User: The site on this DivIVA domain-containing protein from Luteipulveratus sp. YIM 133132 mixes acidic side chains with small hydrophobic patches and a few basic residues. How can an 89-residue minibinder suit such a surface?

Target: MSLSPEDLIKVELRMGRRGDGYDEVSVDDRLDAVVTAMRASQPYQHLLDPAGLAPAGRWRRGYDRAQVDALLGRLRDEAVHPS

Starting binder: MRISPDLVLEKANVARRVARDEGIFVGPISRAMQDLAEEHEDDEGISRGQFDSIIDRVVAKLAAKGQPIRVETARKIFRAAWDELVAAQ

The two are predicted to dock like this:
Amino acid sequence: MSLSPEDLIKVELRMGRRGDGYDEVSVDDRLDAVVTAMRASQPYQHLLDPAGLAPAGRWRRGYDRAQVDALLGRLRDEAVHPS
Amino acid sequence: MRISPDLVLEKANVARRVARDEGIFVGPISRAMQDLAEEHEDDEGISRGQFDSIIDRVVAKLAAKGQPIRVETARKIFRAAWDELVAAQ
């Protein structure tokens, strides 16, 4: 099942462990950018690298790292193998 | 009446969920709630007036990202989030 822009808008990411997650603002901004590009039919593969996502602060949980990595990986796989 | 900054950060997902249901980008909301919590980190908590102060900022940021919304829509999002924050306290 491929992810649509609507799927990405509605994705729910669980909180990670303290010191082990991605900063929520960093991830939310990235996903907003992906949705914008998808809707505009613009390339977005350059947005799918988790490099550049800020880690959550040490006292914050942030989004679960594995879940974010998996989501971006799924998007990369779909971008390489468009149906 | 007042909500701790830590609770705002933990329950920012409420505002995100309401925005997601409306098809609204969540990045500006996440930024505004994080900034609000940081601005009041040393205070005795965040009042409703302080919480509501970010609404115009969020509307402006969303418009800049190509998703203009009515102020009343933003008020519904932040009112719903405030009510759940108070209930969680």

Expert: Burying hydrophobic surface generally helps, but charged groups that lose their water need new partners in return. All structures and outcomes here are computed predictions, with no assay behind them.

User: Ser30, in the binder's second helix, lies against target Val25 and Asp28 and hydrogen-bonds to the aspartate. Should Ser30→Ala be considered a gain-of-binding variant?

Expert: No, it is predicted to lose binding. No reliable pose emerges, but the missing hydroxyl is a likely cause, since alanine cannot make that bond.

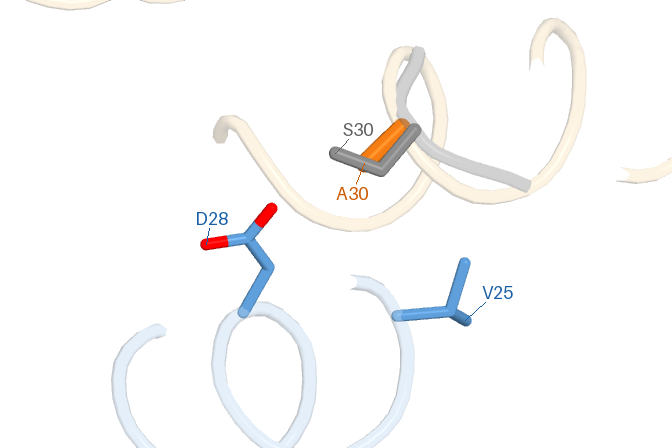
Ser30→Ala beside Val25 and Asp28, with the old side chain gray, the new one orange and target residues blue. Throughout, dashed lines are the polar contacts of just the one model drawn; the text goes by what most predictions agree on, which may be fewer bonds.

User: Arg20, in the binder's first helix, touches target Ile9, Lys10 and Val11, hydrogen-bonds to the Ile9 and Val11 backbones and forms a salt bridge with Asp28. Characterise the effect of Arg20→Lys.

Expert: Neutral: predicted binding is about the same, so arginine stays. Lysine still touches Ile9 and Lys10 and bonds to Val11, but loses the other hydrogen bond and the salt bridge. Binder Leu9 leaves target Arg60, while binder Arg16 gains a salt bridge to target Glu24, perhaps compensating.

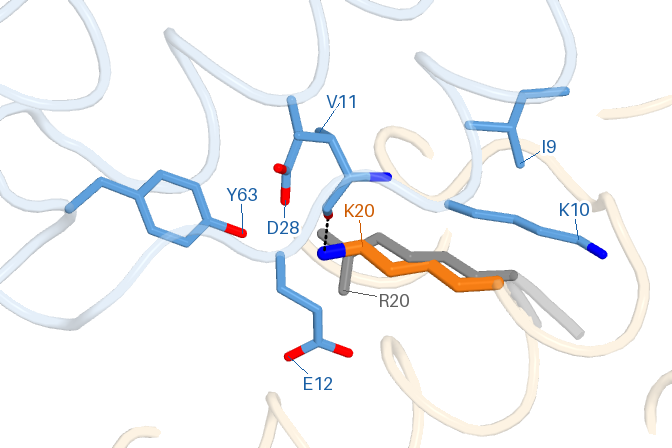
Arg20→Lys near target Ile9, Lys10, Val11 and Asp28.

User: Suppose Arg20→Asn replaced that same arginine. What would happen to binding?

Expert: It would probably weaken, and the pose becomes uncertain. Asparagine is short and neutral, so the position seems to need the reach or charge that arginine and lysine share.

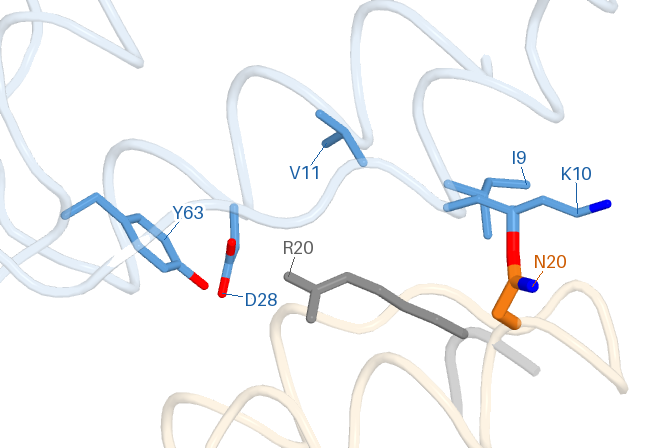
Arg20→Asn near target Ile9, Val11 and Asp28.

User: Lys65, in the binder's third helix, only grazes target Asp29 and Asp32. Where does Lys65→His land relative to the working design?

Expert: Below it in the predictions, with no dependable pose. Histidine is shorter and mostly uncharged, so it may give up a longer-range attraction to those aspartates.

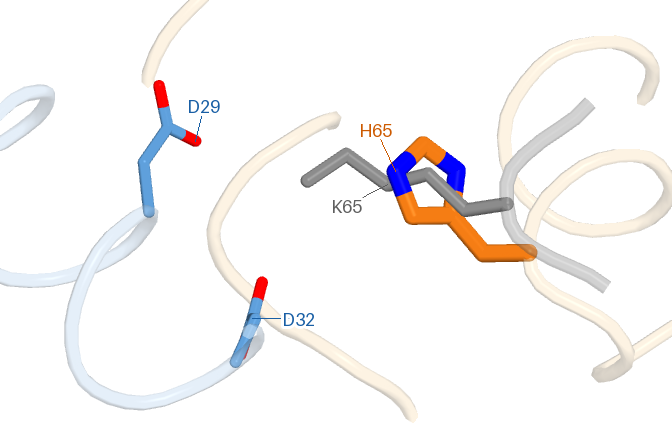
Lys65→His near target Asp29 and Asp32.

User: Gln34, in the binder's second helix, rests against target Val25 and Arg60. Is Gln34→Glu a gain-of-affinity substitution?

Expert: No, it reduces predicted affinity and leaves the pose unsettled. Glutamate might pair with Arg60, but repulsion from target Asp23 and Glu24 plausibly outweighs that.

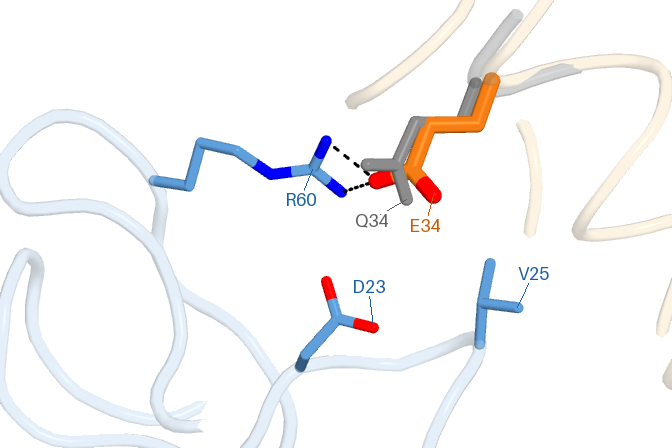
Gln34→Glu among target Asp23, Val25 and Arg60.

User: Arg16, in the binder's first helix, forms a salt bridge with target Asp28 and a hydrogen bond with Tyr63. Does Arg16→Ser give the target a stronger partner?

Expert: No, a weaker one is predicted, without a convincing pose. Serine lacks the charge for the bridge and probably the reach for the tyrosine.

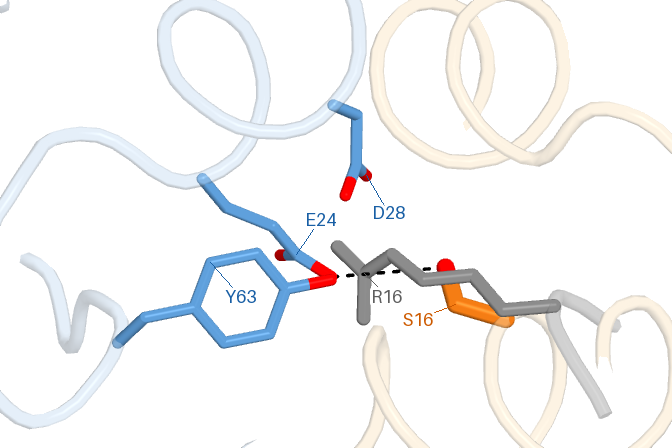
Arg16→Ser near target Glu24, Asp28 and Tyr63.

User: Back at binder Ser30, against target Val25 and Asp28, should Ser30→Phe count as a gain of binding?

Expert: No, the predicted loss is large, and no trustworthy pose is found. Like alanine, phenylalanine removes the hydrogen bond, and its ring probably also crowds a tight spot.

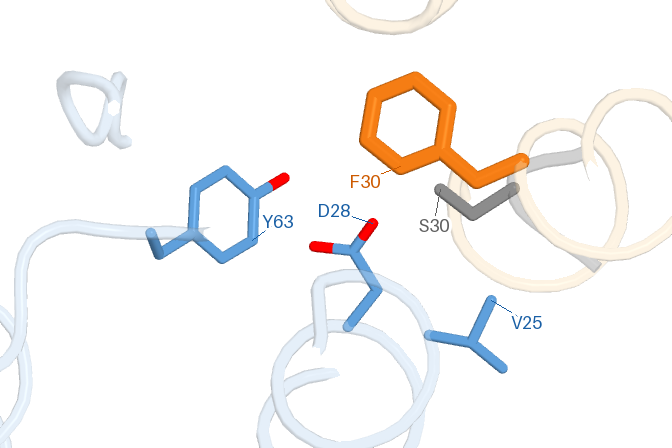
Ser30→Phe laid onto the earlier design's pose, beside target Val25, Asp28 and Tyr63.

User: Phe25, in a binder loop, packs against target Asp32 and Val35. How would you characterise Phe25→Met?

Expert: Strongly favourable: predicted binding improves greatly, and this becomes the working design. Methionine keeps both contacts and adds target Ile9, suggesting that a flexible chain fits this patch better than a rigid ring. The gain comes although binder Leu9 leaves target Arg60 and binder Arg20 loses its bond to the target's Ile9 backbone.

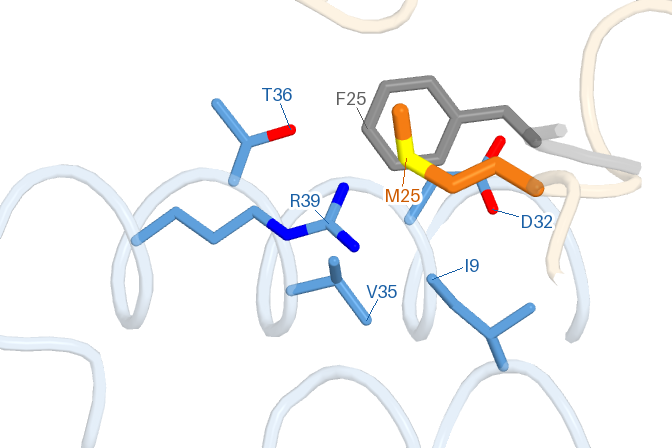
Phe25→Met among target Ile9, Asp32 and Val35.

User: Gln67, in another binder loop, just brushes target Arg39. What would happen with Gln67→Ile?

Expert: Binding would probably weaken. Isoleucine makes no lasting contact with the target, though binder Leu9 returns to target Arg60. These contacts do not really explain the decline.

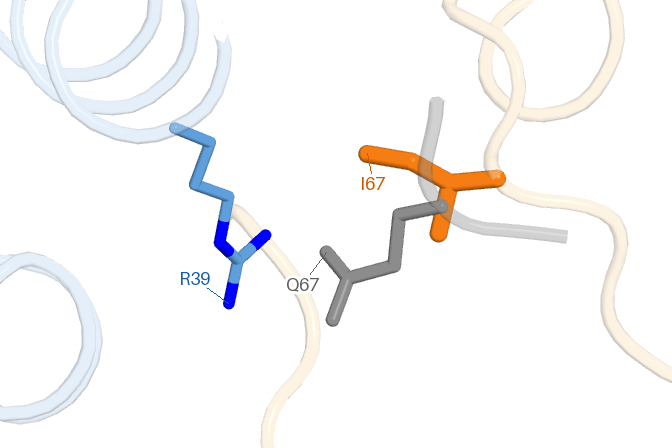
Gln67→Ile near target Arg39.

User: Binder Met25 now touches target Ile9, Asp32 and Val35. Where does Met25→Ala land?

Expert: Far below the working design in the predictions, with no secure pose. A lone methyl group presumably cannot cover the patch that methionine, or even phenylalanine, reaches.

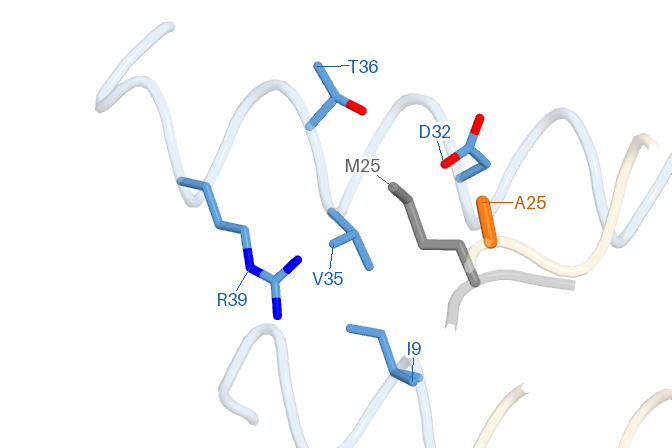
Met25→Ala near target Ile9, Asp32 and Val35.

User: In the working design, binder Lys65 forms a salt bridge with target Asp32. Does Lys65→Ala raise affinity?

Expert: No, computed affinity falls. The bridge is gone, and alanine only skims target Thr36. Together with the histidine round, this points to the value of a positive charge here.

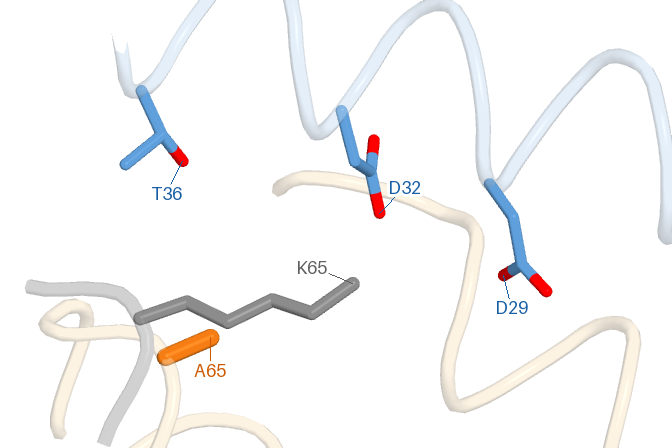
Lys65→Ala near target Asp29, Asp32 and Thr36.

User: Val26, in the binder's second helix, sits against target Asp28. Does Val26→Tyr make a stronger partner?

Expert: No, a much weaker one is expected. Tyrosine still touches Asp28, binder Leu9 regains target Arg60, and binder Arg16 bonds to the target's Val11 backbone. However, binder Met25 loses target Val35, so the ring may disturb its neighbour's packing.

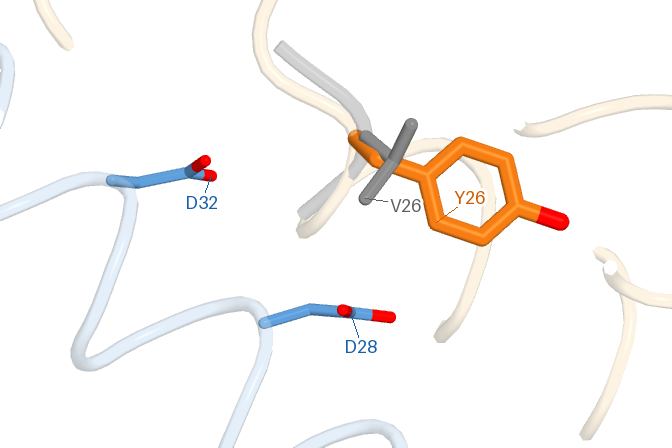
Val26→Tyr beside target Asp28 and Asp32.

User: Binder Arg16 now lies against target Glu24, forming a salt bridge with it, and still hydrogen-bonds to Tyr63. Is Arg16→Ile a gain-of-binding variant?

Expert: No, it is predicted to lose a great deal of binding, and its placement is unresolved. Isoleucine can make neither polar interaction. As with serine, the likely problem is losing a long, charged donor beside acidic residues.

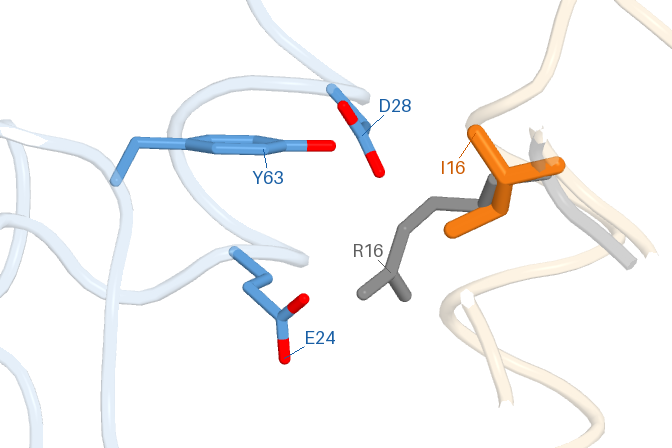
Arg16→Ile near target Glu24, Asp28 and Tyr63.

User: Gly27, in the binder's second helix, hydrogen-bonds through its backbone to target Asp32. Characterise Gly27→Leu.

Expert: Very unfavourable: modelled binding suffers badly, and no firm pose remains. Leucine has the same backbone donor, but its side chain probably blocks the close approach that the bond requires.

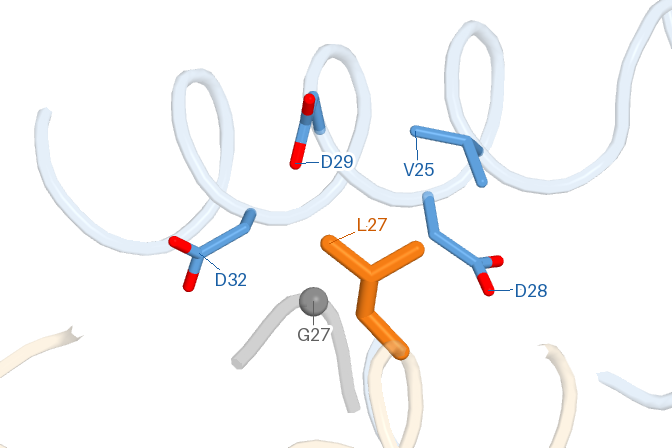
Gly27→Leu among target Val25, Asp28, Asp29 and Asp32.

User: Suppose Met25→Asp replaced the binder methionine that touches target Ile9, Asp32 and Val35. What then?

Expert: Binding would probably weaken sharply, and the pose is uncertain. Aspartate would offer little hydrophobic surface to Ile9 and Val35 while bringing a negative charge near Asp32.

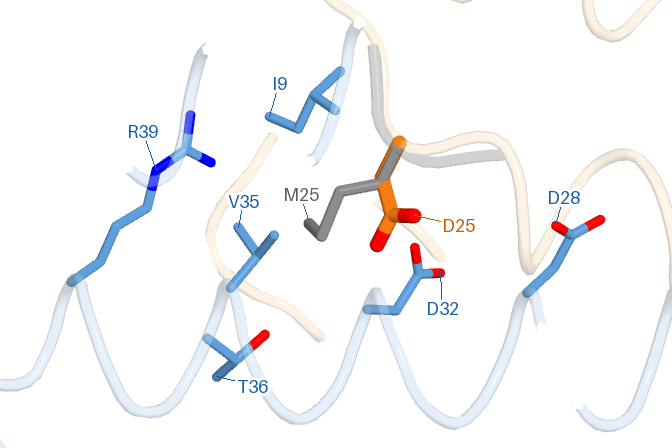
Met25→Asp laid onto the earlier design's pose, near target Ile9, Asp32 and Val35.

User: Binder Gln34 now touches only target Val25. Where does Gln34→Arg land?

Expert: Above the working design in the predictions, so it is carried forward. Arginine keeps the Val25 contact and forms salt bridges with target Asp23 and Glu24. These apparently outweigh the like charge of nearby target Arg60, which fits the earlier decline with glutamate.

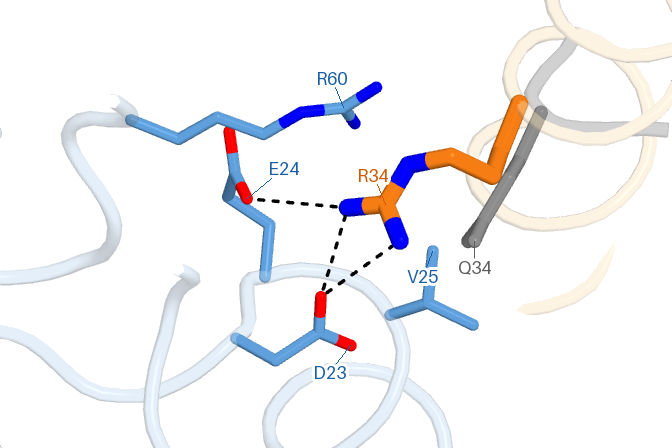
Gln34→Arg among target Asp23, Glu24, Val25 and Arg60.

User: Leu85, in the binder's fourth helix, has no persistent contact with the target. Is Leu85→Ala a gain-of-affinity substitution?

Expert: Yes, predicted affinity improves, and the edit is kept. Alanine makes no steady contact either, so the interface does not explain the gain.

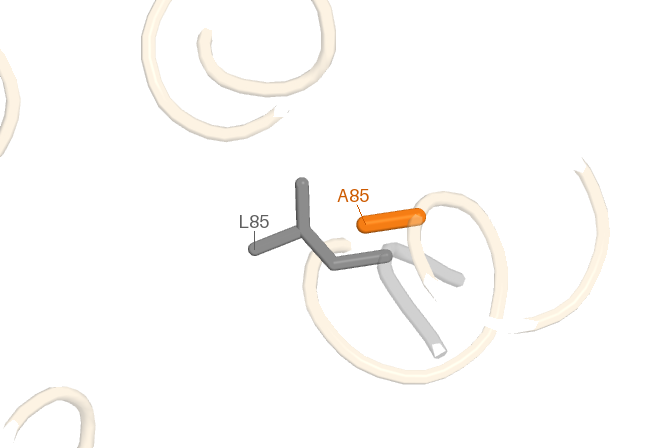
Leu85→Ala, with no target residue close enough to be drawn.

User: Which design comes out best overall?

Expert: The one carrying Phe25→Met/Gln34→Arg/Leu85→Ala. It is predicted to bind far better than the starting design, and its interface is modelled with confidence.

Final binder: MRISPDLVLEKANVARRVARDEGIMVGPISRAMRDLAEEHEDDEGISRGQFDSIIDRVVAKLAAKGQPIRVETARKIFRAAWDEAVAAQ

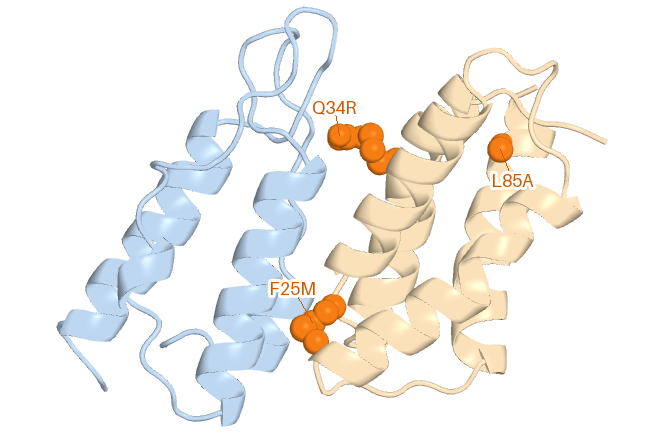
The final complex, with the target pale blue, the binder pale orange and side chains that differ from the start as orange spheres.

User: What does this target want from a binder?

Expert: The predictions favour long, positively charged side chains around a closely fitting centre. Binder Arg34 pairs with target Asp23 and Glu24, Arg31 with Asp29, and Lys65 with Asp32, though Arg31 is never varied. Binder Arg16 bonds to target Tyr63, while Arg20 reaches Asp28, Tyr63 and the Val11 backbone. Lysine appears about as good at position 20, judging from the starting design.

In the centre, they favour a flexible hydrophobic methionine at binder position 25, against target Ile9 and Val35, followed by a compact valine at 26. Glycine at 27 lets the backbone meet target Asp32, and serine at 30 offers a small hydrogen-bond donor to Asp28.

They disfavour bulky replacements at binder positions 26, 27 and 30, loss of the hydroxyl at 30, a tiny side chain at 25, acidic residues at 25 or 34, and shorter, neutral replacements at 16, 20 or 65.